The target was a Cro/CI family transcriptional regulator from Betaproteobacteria, and the sequence used may represent one domain of it.

Target sequence: MVRSHLVELMRRHYLKATELARLANVNRSTVAALTRDRATRVDLSALERICTVLGCGLGDLLEIVPDEPRQNDNPPTARAT

Starting minibinder, 76 residues: GPSDEELDRIMPPDEIKRIAEGRLRDHGGEDPAKMKEKLVPIVHIHKPDAPDKAPALADKILAKVKELAEEKAASQ

Backbone model:
Amino acid sequence: MVRSHLVELMRRHYLKATELARLANVNRSTVAALTRDRATRVDLSALERICTVLGCGLGDLLEIVPDEPRQNDNPPTARAT
Amino acid sequence: GPSDEELDRIMPPDEIKRIAEGRLRDHGGEDPAKMKEKLVPIVHIHKPDAPDKAPALADKILAKVKELAEEKAASQ
């Protein structure tokens, strides 16, 4: 599955979802979907604009992780770097 | 430098306070000079149309962090 790190990136820069949506010129629903790991379709240009605002790479925003469909008790917080 | 009225127009006091509260919560023991270096790019992200004001706004946020830290210490 694909995990979004948008919540952590926004927290790191003290950005609210409304501020990021405005700065990146993306719909608030797109930001909300990414913060909830519910996005199944995202415009590539929207991802580019979000990464540009945050000054990060796409790999900093999105990560492929093992899929665990029956339980979701493995939070993504254990990623070290 | 820029006046307080000009800076408040660019980044209102409630936005200054919100960023300062977050910085105090996450990095409250950080050296002020190092904190300012980190705050400048954060301000630039929030206000990309005023890059020349980012150092002054970072100073305002840093002053607010100090104020909030003193208030917290006084309540303990």

The site comprised the target loop Y14, L15 and K16 and the helical residues around it, including R11, H13, E19, L23, V53 and L54. The binder faced it mainly with helices 2 and 3. All structures and effects were computed by structure prediction, and nothing was measured in a laboratory. Each variant was made from, and compared with, the best design so far, called the template.

## Variant 1: D26P

Binder D26, in helix 2, formed a salt bridge with target R11. With proline in its place, the design was predicted to bind far worse. No reliable pose emerged, possibly because proline both removed the charge and disturbed the helix.

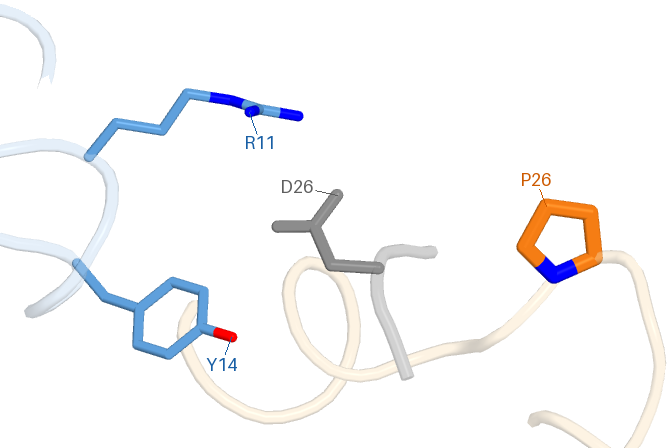
D26P overlaid on the template pose near target R11 and Y14, with the old side chain gray, the new one orange and target residues blue. Each close-up shows one of several predicted models, with close polar atoms joined by dashes; a bond that most other predictions lack is treated as absent in the text.

## Variant 2: R18A+P48N

Binder R18, in helix 2, hydrogen-bonded to the target's Y14 backbone, lay against K16 despite their like charges, and paired with E19. Binder P48, in a loop, touched target L23. Under R18A+P48N the modelled interface deteriorated severely. The binder could not be placed with confidence, and the two effects could not be separated.

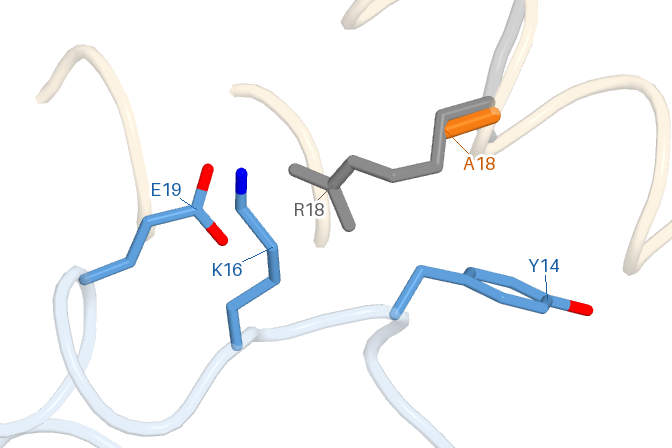
R18A overlaid on the template pose near target Y14, K16 and E19.

## Variant 3: I19M

I19M altered a helix 2 residue that rested against target Y14. It was predicted to impair binding greatly. No dependable complex resulted, suggesting that flexible methionine was a poor substitute for branched isoleucine beside the ring.

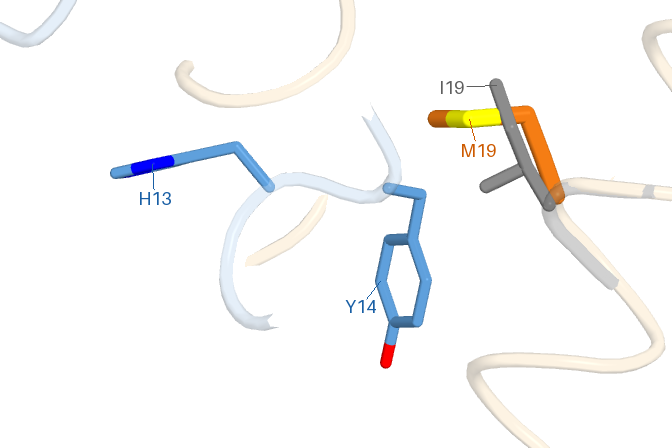
I19M overlaid on the template pose near target H13 and Y14.

## Variant 4: I45V

I45V shortened a helix 3 side chain that contacted target H13 and L15. The variant was predicted to bind much worse. Its placement became uncertain after the loss of a single carbon, implying a close fit at this position.

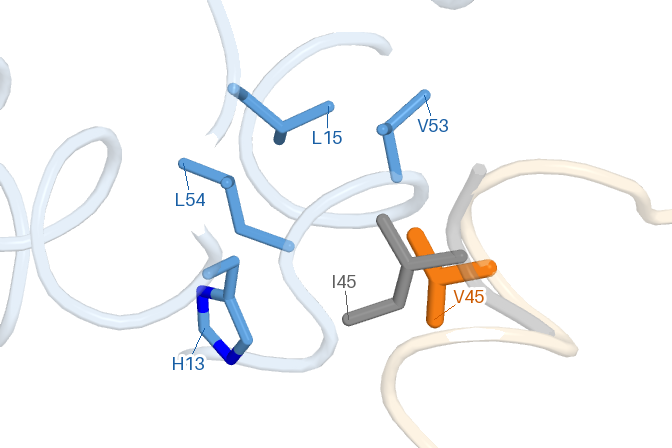
I45V overlaid on the template pose near target H13, L15, V53 and L54.

## Variant 5: R18L

Leucine replaced the binder arginine that engaged target Y14, K16 and E19. The modelled interface deteriorated sharply, leaving no trustworthy pose. Leucine could supply neither the hydrogen bond nor the salt bridge, which probably explained the loss.

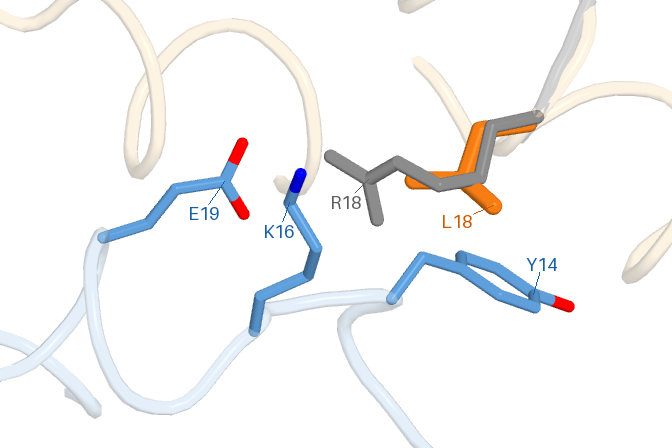
R18L overlaid on the template pose near target Y14, K16 and E19.

## Variant 6: R18P

R18P exchanged the same arginine, with its links to target Y14 and E19, for proline. Predicted binding was far worse, and the complex was poorly defined. Strain in helix 2 may have compounded the loss of polar contacts.

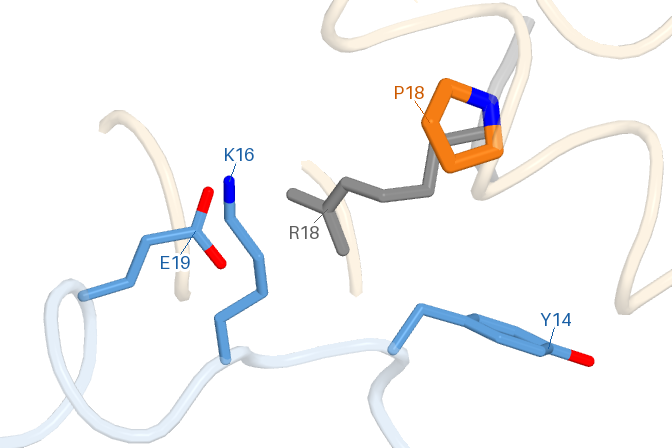
R18P overlaid on the template pose near target Y14, K16 and E19.

## Variant 7: R18E+R23K

R18E reversed the charge facing target E19, while R23K changed a helix 2 arginine lying against target Y14. Together they were predicted to impair binding severely. No reliable pose remained. Repulsion from E19 was a plausible cause, although neither replacement was tested alone.

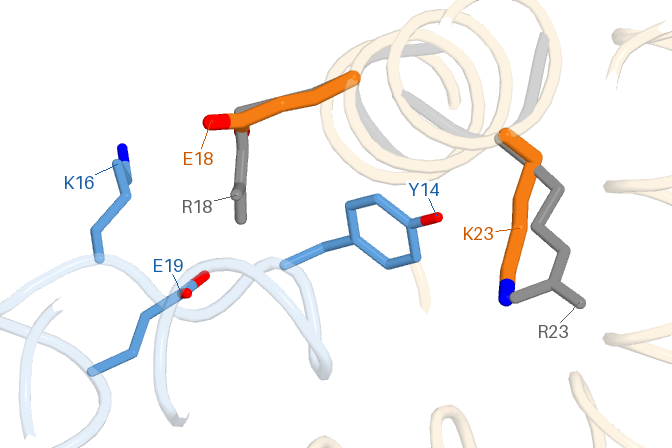
R18E+R23K overlaid on the template pose near target Y14, K16 and E19.

## Variant 8: I16V+H46R

Binder I16, in helix 2, had no persistent target contact. Binder H46, in helix 3, hydrogen-bonded to the target backbone at H13 and Y14 and touched L15. The I16V+H46R variant was predicted to bind better and became the template.

R46 kept the histidine's contacts and added a salt bridge to target E19, while binder I45 shifted from target L15 to V53. V16 still made no lasting contact. The salt bridge was the most visible gain, but an indirect effect of valine could also have been responsible.

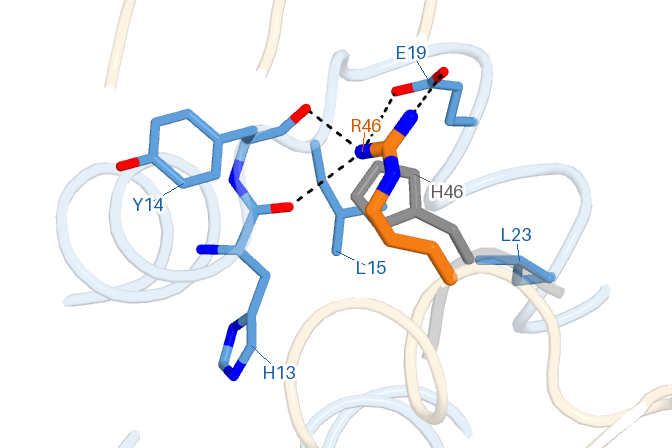
H46R with target H13, Y14, L15, E19 and L23.

## Variant 9: R23F

In this template, binder R23 both leaned on target Y14 and hydrogen-bonded to it. R23F was predicted to improve binding and was carried forward. Phenylalanine retained the packing, and binder D26 gained a hydrogen bond to Y14. An aromatic neighbour probably suited the tyrosine ring, with aspartate taking over the polar role.

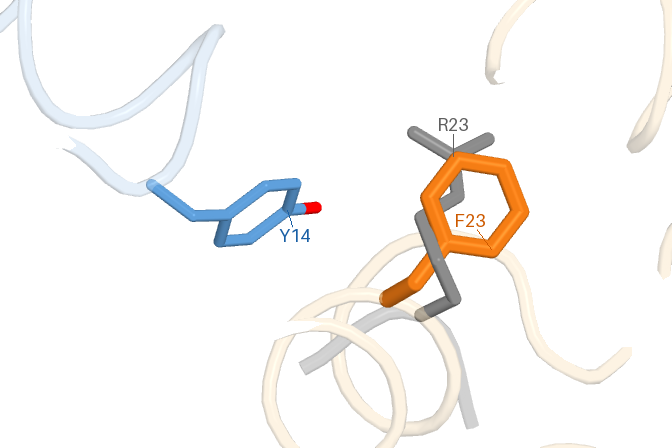
R23F with target Y14.

## Variant 10: G22I

G22I added a side chain where helix 2 only grazed target Y14. The modelled interface deteriorated greatly. The binder adopted a different pose, with I22 against target E48 and T52, suggesting that the original arrangement had no room for this bulk.

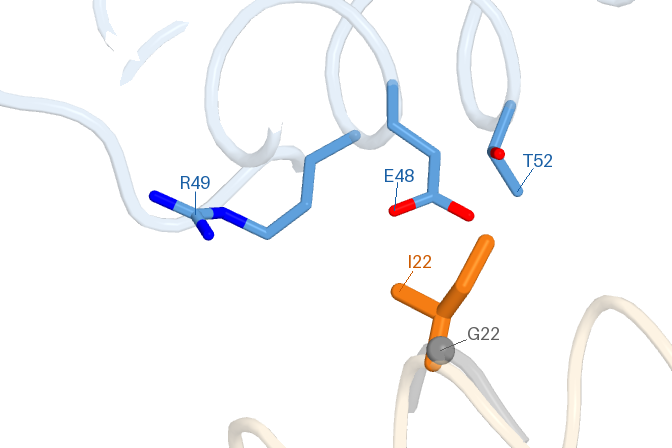
G22I with target E48, R49 and T52, the template overlaid on the variant's pose.

## Variant 11: I45S

Binder I45, which now lay against target H13, V53 and L54, was changed to serine. The design was predicted to bind far worse and had no well-defined pose. Small, polar serine presumably could not cover this largely hydrophobic patch.

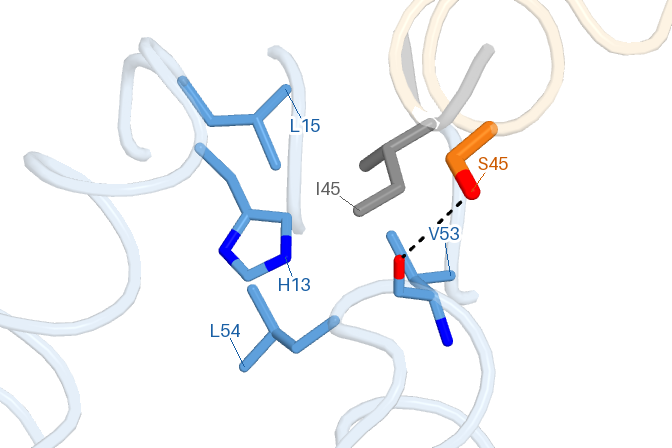
I45S with target H13, L15, V53 and L54.

## Variant 12: R25K+P48I

Binder R25, in helix 2, made only glancing contact with target Y14, and binder P48 rested on target L23. R25K+P48I was predicted to impair binding greatly. Neither new residue maintained a target contact. Proline may have shaped the loop to meet L23, but its contribution was not isolated.

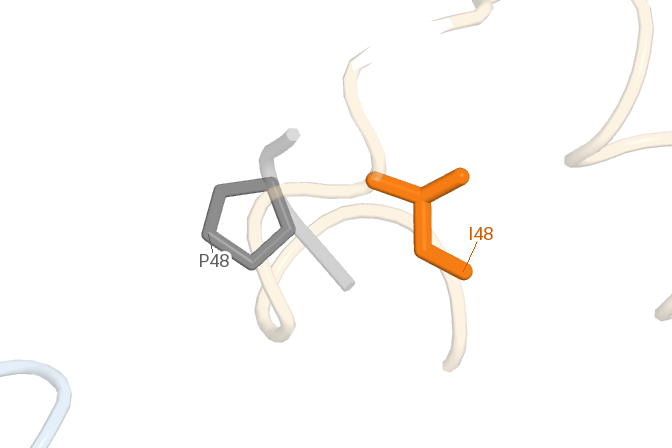
P48I, the template overlaid on the variant's pose, with no target residue near enough to draw.

## Variant 13: I45H

I45H placed an imidazole ring where isoleucine met target H13, V53 and L54. The modelled interface deteriorated severely, and the binder's position was unresolved. As with valine and serine, the likely cause was a poor match to a surface favoring isoleucine's shape and nonpolar character.

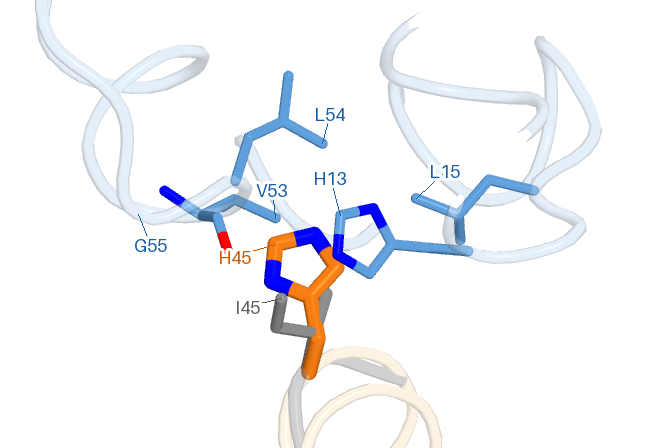
I45H overlaid on the template pose near target H13, L15, V53 and L54.

## Variant 14: R46H

R46H restored histidine where arginine contacted the target's H13 and Y14 backbone, L15 and E19. The variant was predicted to bind better and became the template.

The salt bridge disappeared, but the backbone hydrogen bonds and L15 contact persisted. Binder D26 now also packed against target Y14, and I45 regained target L15. Compact histidine may have let its neighbours settle more closely. The salt bridge was thus dispensable here, hinting that I16V had contributed to the earlier gain, although F23 had since changed the context.

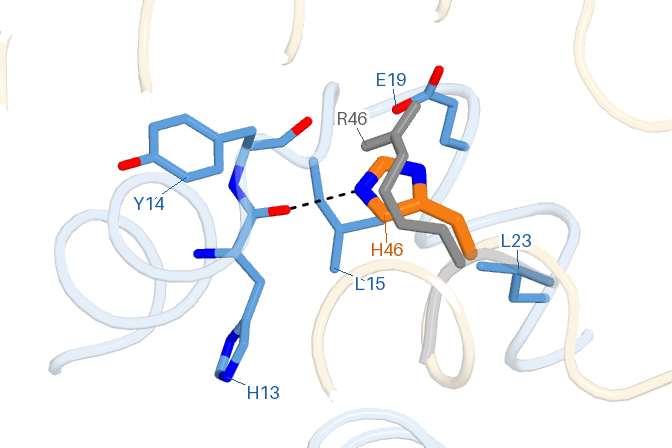
R46H with target H13, Y14, L15, E19 and L23.

## Variant 15: R18Y+E70A

R18Y replaced the arginine contacting target Y14, K16 and E19, and E70A changed a helix 4 residue with no regular target contact. The pair was predicted to impair binding. Y18 lay against Y14 and K16 but lacked the hydrogen bond and salt bridge, a likelier cause than E70A, though not an isolated one.

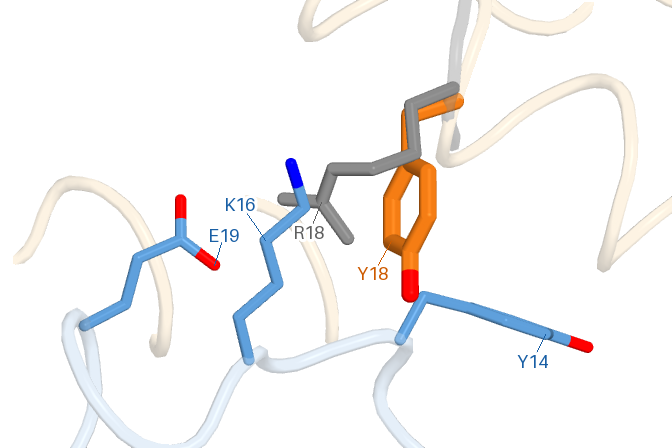
R18Y with target Y14, K16 and E19.

## Variant 16: F23L+H46K

Binder F23 rested on target Y14, while H46 held the target's H13 and Y14 backbone and touched L15. With F23L+H46K, predicted binding was much worse.

Leucine still touched Y14. Lysine kept the Y14 and L15 contacts and paired with target E19, but lost the H13 hydrogen bond. Binder D26 no longer packed against Y14, and I45 moved from L15 to target V53. Either replacement could have loosened the fit around the loop.

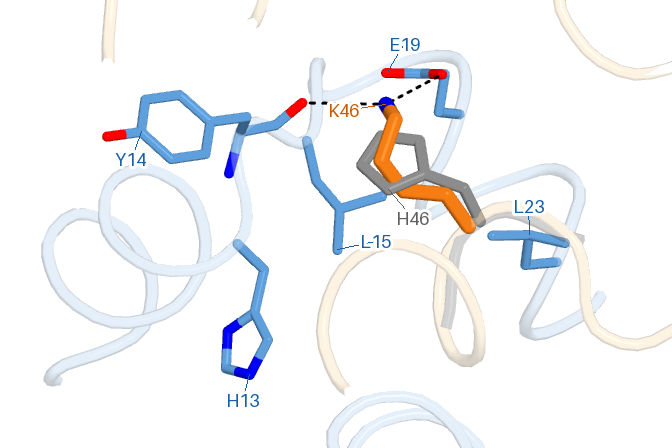
H46K with target H13, Y14, L15, E19 and L23.

## Variant 17: R18K

R18K conserved the charge of the arginine that engaged target Y14, K16 and E19. The modelled interface deteriorated. Lysine retained the E19 salt bridge and stayed near the like-charged K16, but lost both the packing there and the Y14 backbone bond. Charge alone therefore seemed insufficient.

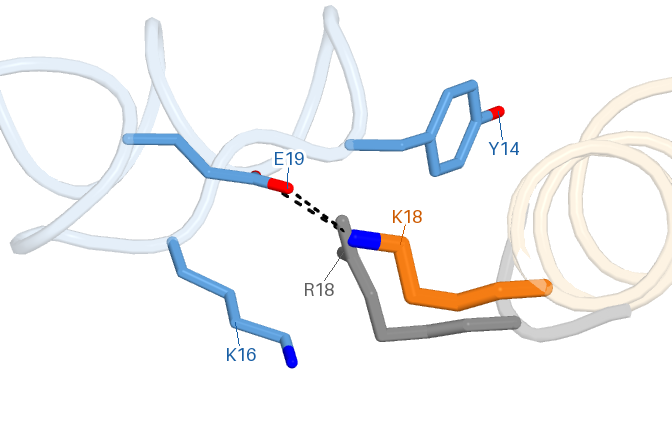
R18K with target Y14, K16 and E19.

## Variant 18: F23T+I42S

Binder F23 contacted target Y14, and I42, in helix 3, contacted target H13 and Y14. F23T+I42S left predicted binding about unchanged, and the template was retained. T23 hydrogen-bonded to Y14, and S42 both touched and hydrogen-bonded to H13, while binder D26 lost its Y14 contacts. The new polar bonds may have offset these losses and the reduced packing.

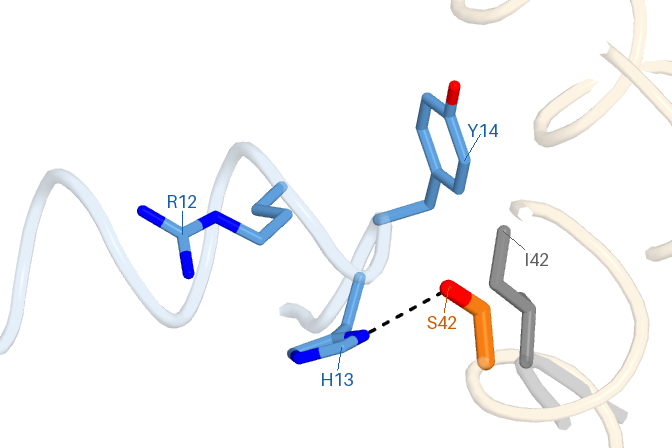
I42S with target R12, H13 and Y14.

## The resulting design

The best design was variant 14, which differed from the start by I16V+R23F and was predicted to bind far better, with a confidently modelled interface.

Final sequence: GPSDEELDRIMPPDEVKRIAEGFLRDHGGEDPAKMKEKLVPIVHIHKPDAPDKAPALADKILAKVKELAEEKAASQ

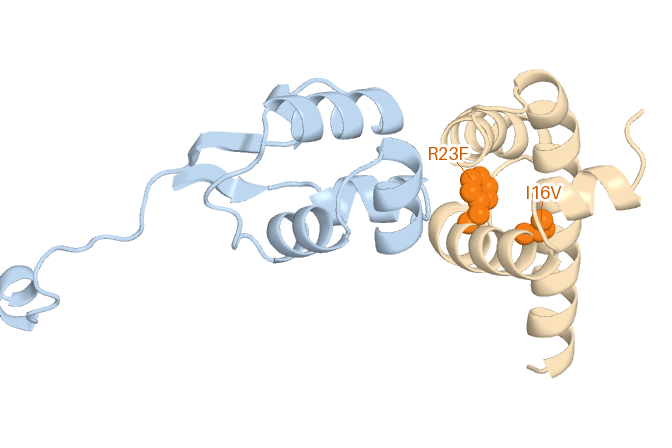
The whole final complex, with the target pale blue, the binder pale orange and the side chains of I16V+R23F as orange spheres.

The predictions favored a binder that surrounded target Y14 and hydrogen-bonded to the backbone there and at H13. On the binder, this meant arginine at 18, which also reached target E19, histidine at 46, and isoleucine at 19 and 45. Phenylalanine at 23 was preferred to arginine, with D26 alongside, although a small polar pair at 23 and 42 served about equally well. V16 accompanied the improvement without contacts to explain it.

The predictions disfavored proline in helix 2, bulk at G22, and every replacement tried at binder positions 18, 19 and 45, even conservative ones. P48 also appeared worth keeping, though it was only changed in pairs. At position 46, backbone hydrogen bonds and close fit appeared to matter more than an additional salt bridge.